Mutating a nanobody against a bacterial glutathione peroxidase

The nanobody covers a patch of a Pseudomonadota glutathione peroxidase built from two helical stretches and their neighbouring loops. The surface mixes aromatic rings, charged side chains and exposed backbone. All structures and effects described here come from computation, with no experiment behind them.

Target sequence: MNRAPTLALPLAAWLLLAPGGAQAAGFCAGLDSYKVNPIVGGAPIDLCRLDAKAVLLVNTASACGFTPQYEGLEKLNQRYARDGLRIVGLPANDFGAQERGSNQQIAEFCKVNYGVTFTVGEKLTVPIRRDPLYAQLVRISGKAPQWNFHKYLLSADGRVQSFDSNVTPQSRELVQAIEVALKPAAR

Starting nanobody: QVQLVESGGGLVQAGGSLRLSCAASGSIASDYLTGWYRQAPGKQRELVATILSSGTTFYADSVKGRFTISRDNAKNTVYLQMNSLKPEDTAVYYCRHINFRGRYSDDYWGQGTQVTVSS

The predicted pose of the binder on its target:
């Protein structure tokens, strides 16, 4: 008749006192997590925890008539990255089967044909319409991608702006939207 | 249609130089790229250098500083100047041209030219 008392220390109070109130800045349209595996390797990048002021998300392809937009996207990257713009390319084979290559081939294409230095993720393995991030972007913006190089601009305040494939990286429309998104928040 | 005619390949000793030419004819789009690829026996074809319609150039790390891509617009000819050649540069070199039009692109390849670098 010997009961051994196990002393359980109540650590829950310390967990409740963890620094609260800092809302994770997220560029994932309200998802809990959305990780991008960089096509060049390295640690996954979680869009929900990205340290940026704005994200330009682009579904990409290597064999598309809009593929030269990589040059303009890299110019936007060079111009605005230090101001807090993060560009994320997501290769997808959905539109016209124009991204048939392996991840290694896509990475080589981006680097050696266009000198791309912004983040490019591994090719999407599910249809873009079933991707959880794209589902939320469509819900929020009211616009679904219709072709390769569709762009979503995600602002730190949760706004999502949609730009069709034919809106070039140098267009006044897109550049002005980026500059507005990068301005400090007004009161 | 675009047709590509490559020339300038051959046998050269290590440390030597060669200049490849890729003459393009036919319907060249205003938005395009031209590049050089190479394929060594038993290996995958790899991209070596690219020149865009804008004139901007890019290089694979393995050739940076040794190879120079350039274009003569009057002749519609793209050149690859290959200096300080090494035995590992031995391959068939292919010219590639991509026209970009609307939602689609058209992809053209040359027949290839052999480059052999002896030690």
């Amino acid at each position: 008749m010997n009961r051994a008392p196990t002393l359980a220390l109540p650590l829950a109070a310390w967990l409740l006192l963890a620094p609260g109130g800092a809302q994770a800045a997220g560029f994932c349209a309200g998802l809990d997590s959305y990780k991008v595996n960089p096509i060049v390797g390295g640690a996954p990048i979680d869009l929900c925890r990205l340290d940026a002021k704005a994200v330009l998300l682009v579904n990409t392809a290597s064999a598309c008539g809009f593929t030269p937009q990589y040059e303009g996207l890299e110019k936007l990257n060079q111009r605005y990255a230090r101001d807090g713009l993060r560009i994320v390319g997501l290769p997808a084979n959905d539109f016209g089967a124009q991204e048939r290559g392996s991840n290694q081939q896509i990475a080589e294409f981006c680097k050696v044909n266009y000198g791309v230095t912004f983040t490019v993720g591994e090719k999407l393995t599910v249809p873009i319409r079933r991707d959880p991030l794209y589902a939320q972007l469509v819900r929020i913006s009211g616009k679904a991608p219709q072709w390769n190089f569709h762009k979503y601009l995600l602002s730190a305040d949760g706004r999502v702006q949609s730009f069709d494939s034919n809106v070039t990286p140098q267009s006044r429309e897109l550049v002005q939207a980026i500059e507005v998104a990068l301005k400090p928040a007004a009161r | 249609q675009v047709q590509l005619v490559e020339s300038g390949g051959g046998l050269v000793q290590a440390g030597g130089s060669l200049r490849l030419s890729c003459a393009a004819s036919g319907s060249i789009a205003s938005d395009y790229l031209t590049g050089w690829y190479r394929q060594a026996p038993g290996k995958q074809r790899e991209l070596v250098a690219t020149i865009l319609s804008s004139g901007t150039t890019f290089y694979a790390d393995s050739v940076k500083g040794r190879f120079t891509i350039s274009r003569d617009n009057a002749k519609n000819t793209v050149y690859l100047q290959m200096n300080s050649l090494k035995p590992e540069d031995t391959a068939v070199y292919y010219c590639r041209h991509i026209n970009f039009r609307g939602r689609y692109s058209d992809d053209y390849w040359g027949q290839g030219t052999q480059v052999t670098v002896s030690s």

Numbering runs sequentially along each chain, without an antibody scheme. At the start, the binder's CDR3 lies against target residues Ala63 to Pro68 and Trp147, while its CDR2 meets Glu71 and Val112 to Gly115. Each design mutates the best one so far, called the reference. Mutated positions always belong to the binder.

Design 1. Relative to the starting reference, asparagine in place of Arg101 and phenylalanine in place of Gly102 make the predicted interaction weaker. Both original CDR3 residues only graze the target near Gly65, and the mutant has no reliable pose. Such light contacts explain little, though the loop may need glycine's flexibility. The pair is dropped.

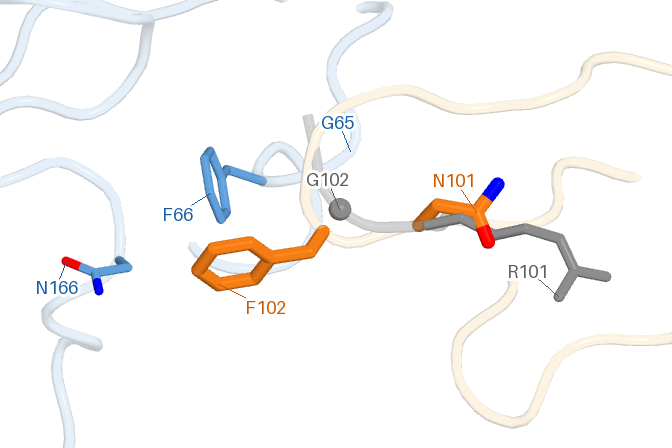
Asn101 and Phe102 laid onto the reference pose near target Gly65, Phe66 and Asn166, with old side chains gray, new ones orange and target residues blue. Each close-up shows one of several predicted models, with close polar atoms joined by dashes; the text goes by what most predictions agree on, which may be fewer bonds.

Design 2. Predicted binding with asparagine in place of Phe58 and arginine in place of Tyr104 improves. In CDR2, Asn58 gives up the ring's contacts with target Tyr114 and Gly115 but hydrogen-bonds to the backbone of Asn113. In CDR3, Arg104 keeps the backbone bond to target Gly65 but loses the packing on Trp147, and neighbouring Arg103 loses its bond to that tryptophan. The new polar bond may outweigh these losses, but neither mutation is isolated. This becomes the reference.

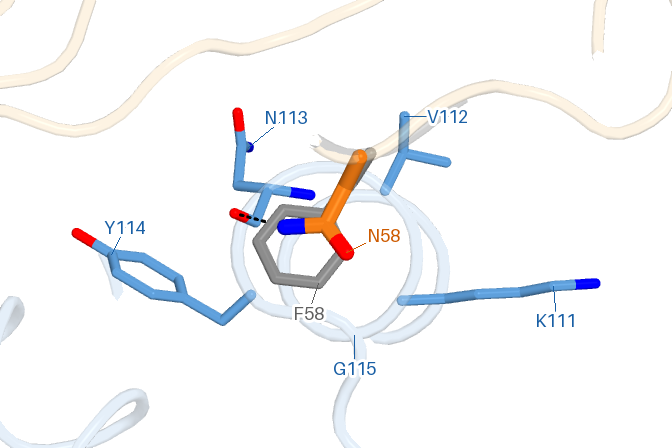
Asparagine in place of Phe58, beside target Lys111 to Gly115.

Design 3. Asparagine in place of Asp31 and tyrosine in place of Arg104 register as probably neutral for predicted affinity. Asn31, in CDR1, sits more closely against target Pro68. Tyr104 again rests on Trp147, and binder Arg103 gains backbone bonds to Gly65 and Trp147. The extra contacts bring no clear benefit, so the reference stays.

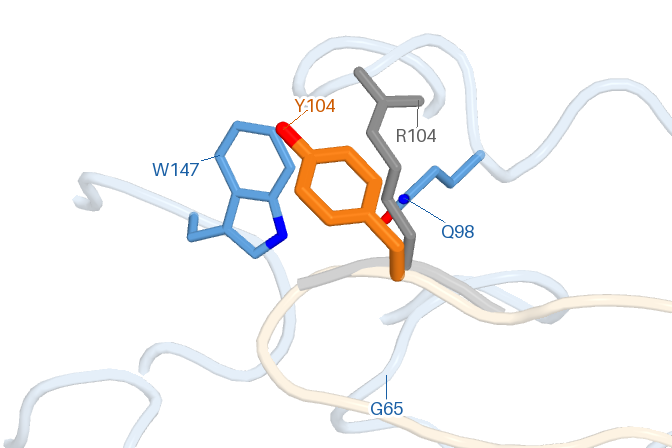
Tyrosine in place of Arg104, with target Gly65, Gln98 and Trp147.

Design 4. With serine in place of Asn58 and valine in place of Phe100, recognition of the target is expected to deteriorate sharply. No trustworthy pose emerges. Serine may be too short to reach the backbone of target Asn113, and valine probably cannot cover Gly65, Thr67 and Pro68 as the CDR3 ring does. Either could be responsible, and neither is kept.

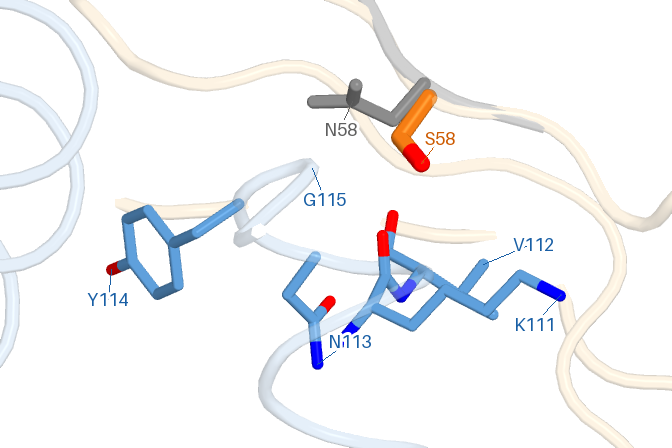
Serine in place of Asn58, laid onto the reference pose beside target Lys111 to Gly115.

Design 5. Against the reference, arginine in place of Tyr59 and tyrosine in place of Arg103 make the modelled interaction stronger. Position 59, in CDR2, only brushes target Val112 either way. Tyr103 keeps the packing on Phe66 and Trp147 and the backbone bond to Gln98, and regains a backbone bond to Trp147. A ring plausibly suits those aromatic neighbours, though the two mutations share the credit. Both carry forward.

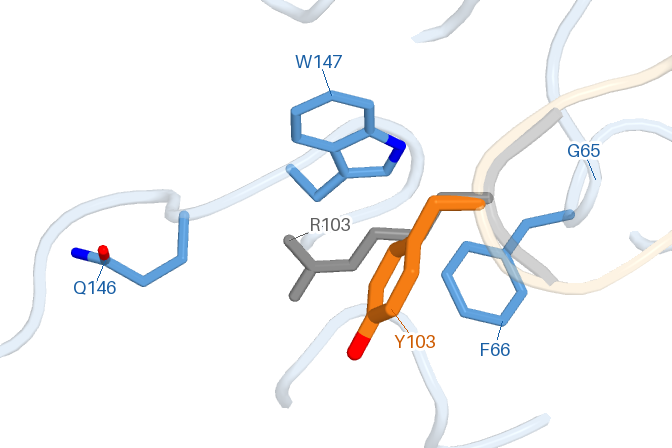
Tyrosine in place of Arg103, with target Gly65, Phe66, Gln146 and Trp147.

Design 6. Computed binding with glutamine in place of Phe100 and serine in place of Arg101 worsens greatly, and the complex cannot be modelled with confidence. Arg101 hardly meets the target, so suspicion falls on exchanging the ring over target Gly65, Thr67 and Pro68 for a flexible, polar chain. That remains an inference, and the reference stands.

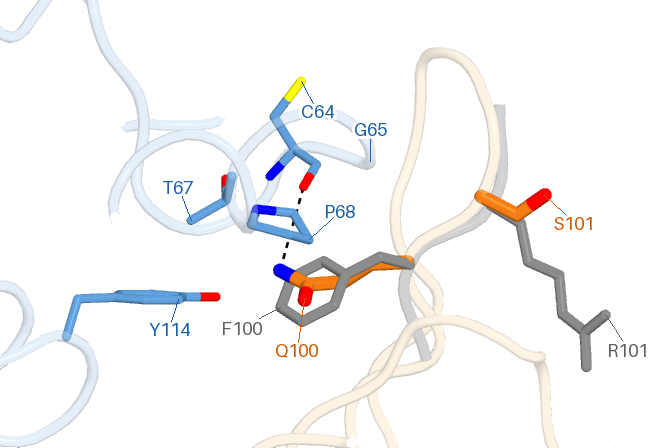
Gln100 and Ser101 near target Cys64, Gly65, Thr67, Pro68 and Tyr114.

Design 7. Tyrosine in place of Arg104, on its own, is flagged for a large predicted loss of affinity, leaving no dependable pose. Arginine's backbone bond to target Gly65 cannot explain this, since tyrosine made the same bond earlier. Those earlier designs had Arg103 and Tyr59, so perhaps the loop accepts tyrosine here only when its neighbour is not also tyrosine. Arg104 stays.

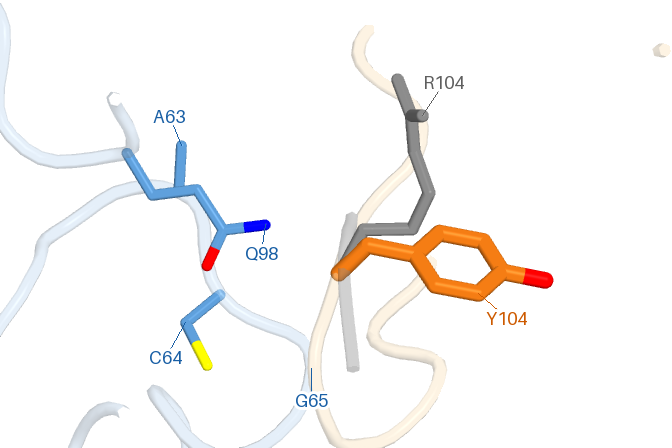
Tyrosine in place of Arg104, laid onto the reference pose near target Ala63 to Gly65 and Gln98.

Design 8. Given serine in place of Thr50, recognition is predicted to improve. This CDR2 residue still packs against and hydrogen-bonds to target Asn113, and it recovers a bond to the Val112 backbone that threonine made in the starting design. Shedding a methyl group may let the hydroxyl settle more easily between both partners. This is the new reference.

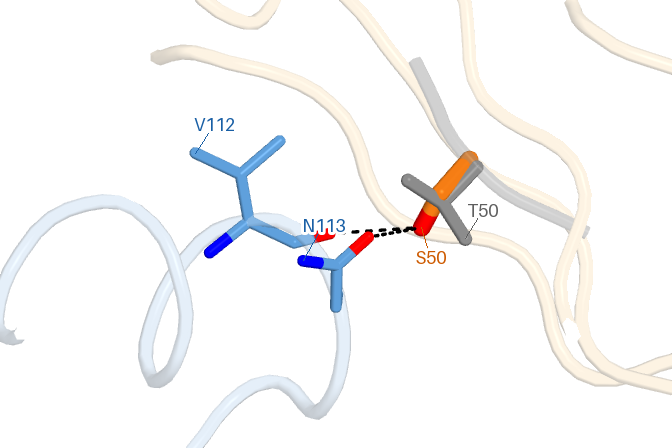
Serine in place of Thr50, beside target Val112 and Asn113.

Design 9. Compared with the reference, tyrosine in place of Arg59 and methionine in place of Tyr103 leave the predicted interaction neither stronger nor weaker. Position 59 remains peripheral. Met103 retains packing on target Trp147 and the backbone bond to Gln98, but loses the Phe66 contact and the bond to Trp147, while binder Ser50 loses its bond to Val112. A ring at 103 therefore seems optional. The reference is unchanged.

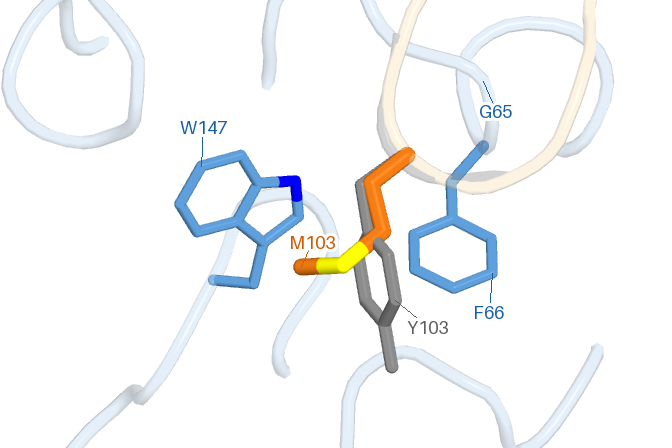
Methionine in place of Tyr103, with target Gly65, Phe66 and Trp147.

Design 10. Modelled binding with asparagine in place of Asp31 and tyrosine in place of Arg104 worsens steeply. No convincing pose remains to show what becomes of their contacts with target Pro68 and Gly65. The same pair was harmless in design 3, so the mutations adopted since then appear to matter. It is discarded.

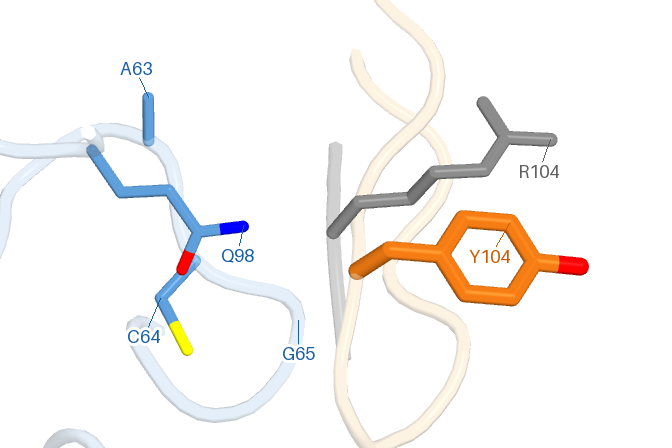
Tyrosine in place of Arg104, near target Ala63 to Gly65 and Gln98.

Design 11. Asparagine in place of Asp31, alone, reads as making little difference to predicted affinity. Both similarly shaped side chains lie against target Pro68, so the charge seems unimportant. This points to Tyr104 as the cause of the previous loss. The reference keeps Asp31.

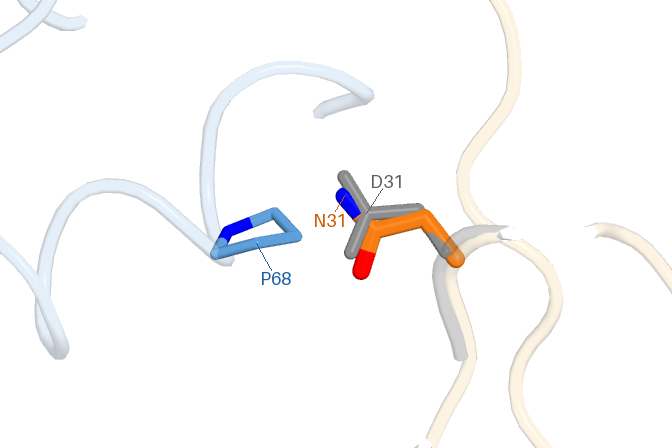
Asparagine in place of Asp31, beside target Pro68.

Design 12. Should isoleucine go in place of Arg104, predicted recognition deteriorates badly, with no secure placement on the target. A side chain that branches close to the backbone may disturb the loop shape needed to bond with target Gly65. The mutation is dropped.

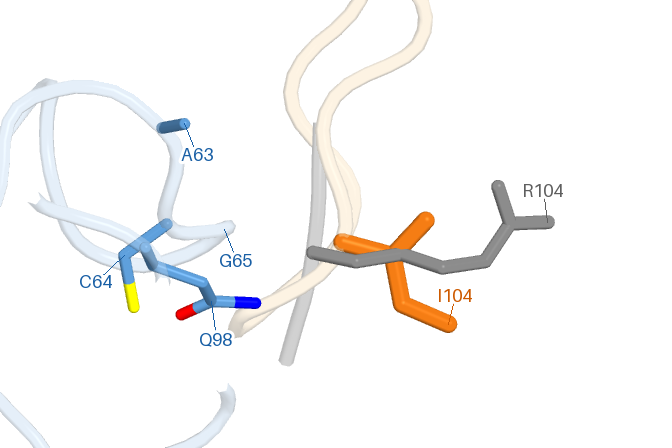
Isoleucine in place of Arg104, laid onto the reference pose near target Ala63 to Gly65 and Gln98.

Design 13. Relative to the reference, valine in place of Arg104 makes the computed interaction far weaker. The pose is again uncertain, and with it the bond to target Gly65. Valine is smaller than isoleucine but similarly branched, so bulk alone is an unlikely explanation. Arg104 remains.

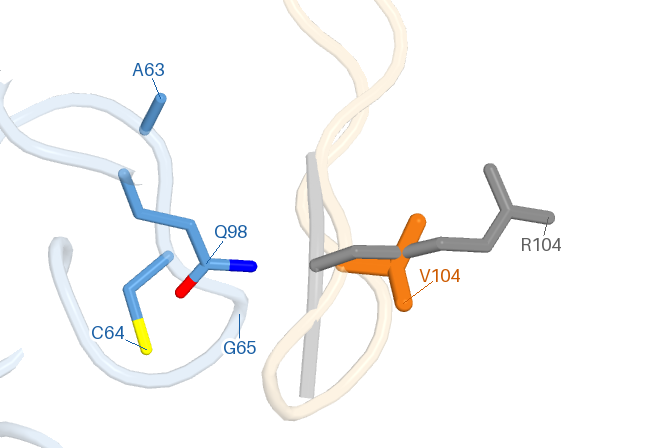
Valine in place of Arg104, laid onto the reference pose near target Ala63 to Gly65 and Gln98.

Design 14. Predicted binding with asparagine in place of Ser50 and tryptophan in place of Phe100 worsens greatly. The nanobody adopts a different pose. Asn50 bonds to the target's Val112 backbone but loses Asn113, and Trp100 lies against Lys111, away from Gly65, Thr67 and Pro68. Either larger side chain may fit the original arrangement poorly, and neither is retained.

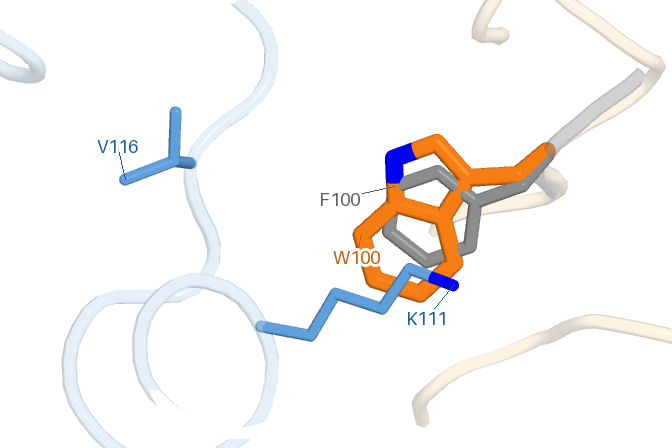
Tryptophan in place of Phe100 near target Lys111 and Val116, with the old binder laid onto the new pose.

Design 15. Alanine in place of Ser54 and isoleucine in place of Arg104 signal a large drop in expected affinity, without a credible pose. Alanine lacks the CDR2 hydroxyl that bonds to target Glu71. However, Ile104 alone already causes such a drop, so the value of that hydroxyl stays unknown. The reference stands.

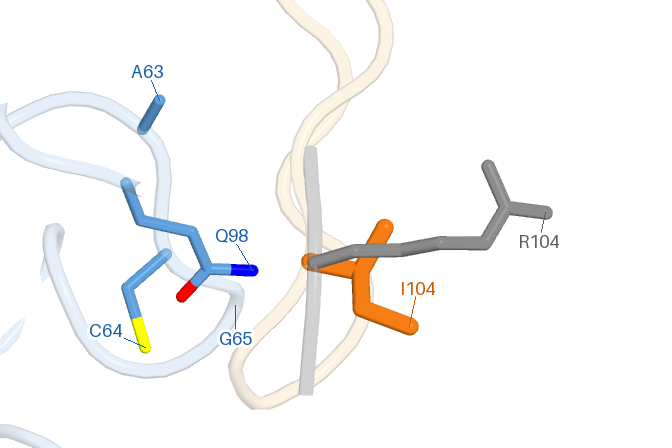
Isoleucine in place of Arg104, laid onto the reference pose near target Ala63 to Gly65 and Gln98.

Design 16. With leucine in place of Ser105, modelled recognition deteriorates sharply and no pose is well supported. This CDR3 serine nestles against target Ala63 and hydrogen-bonds to its backbone. Leucine has no hydroxyl and probably crowds the spot, so serine stays.

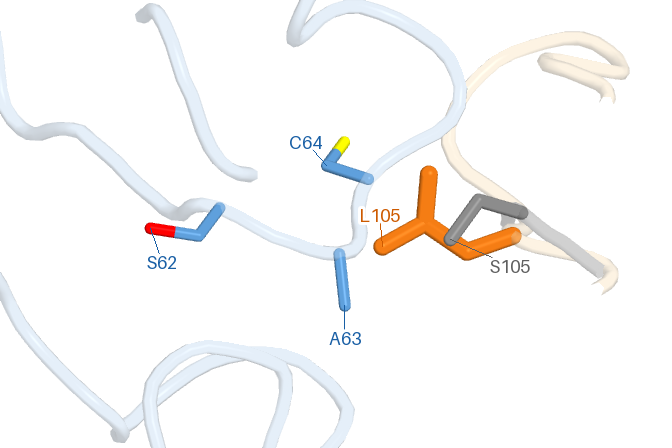
Leucine in place of Ser105, laid onto the reference pose beside target Ser62 to Cys64.

Design 17. Against the reference, threonine in place of Ser50 and proline in place of Tyr103 make the predicted interaction much weaker, with no reliable pose. Threonine supported earlier complexes, so proline is the likelier cause. It restricts the backbone and lacks an amide hydrogen, at a position whose backbone bonds to target Gln98 and Trp147. Both mutations are dropped.

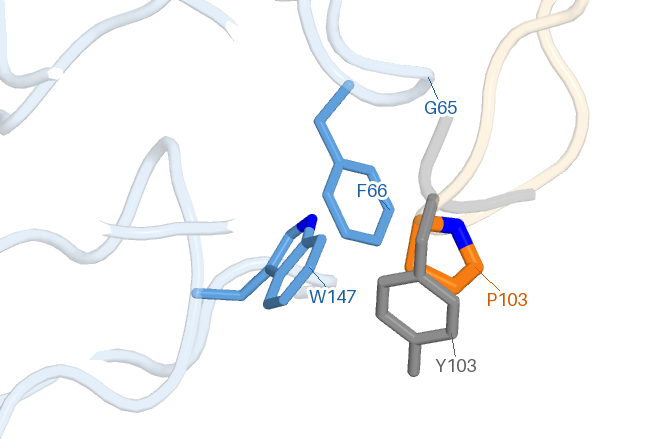
Proline in place of Tyr103, with target Gly65, Phe66 and Trp147.

The best overall is design 8, which carries Ser50, Asn58, Arg59, Tyr103 and Arg104. Its interface is modelled confidently, and it is predicted to bind far better than the starting nanobody.

Final sequence: QVQLVESGGGLVQAGGSLRLSCAASGSIASDYLTGWYRQAPGKQRELVASILSSGTTNRADSVKGRFTISRDNAKNTVYLQMNSLKPEDTAVYYCRHINFRGYRSDDYWGQGTQVTVSS

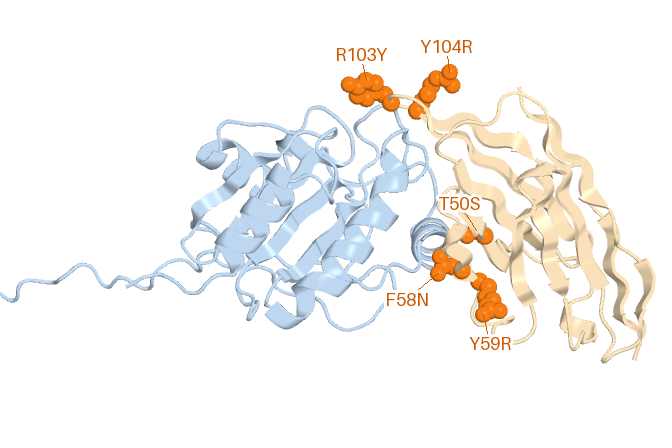
The final complex, with the target pale blue, the binder pale orange and side chains that differ from the start as orange spheres.

Against this target, the predictions favor short polar CDR2 side chains facing Val112 and Asn113: serine at binder position 50 and, less certainly, asparagine at 58. Binder Ser54 and Thr56 bond to target Glu71, Leu33 and Leu52 pack against Tyr114, and framework Leu47 and Asp61 engage Glu108 and Lys111, although none of these is tested alone.

In CDR3, the predictions favor phenylalanine at 100 over target Gly65, Thr67 and Pro68, though every replacement comes with a second mutation. Position 103 suits a sizeable side chain against Trp147, such as tyrosine or methionine, with its backbone free to hydrogen-bond. Arginine is favored at 104 and a small serine at 105, both bonding to target backbone. Positions 31 and 59 look more forgiving. The choices to avoid are isoleucine or valine at 104, tyrosine there alongside Tyr103, leucine at 105 and probably proline at 103.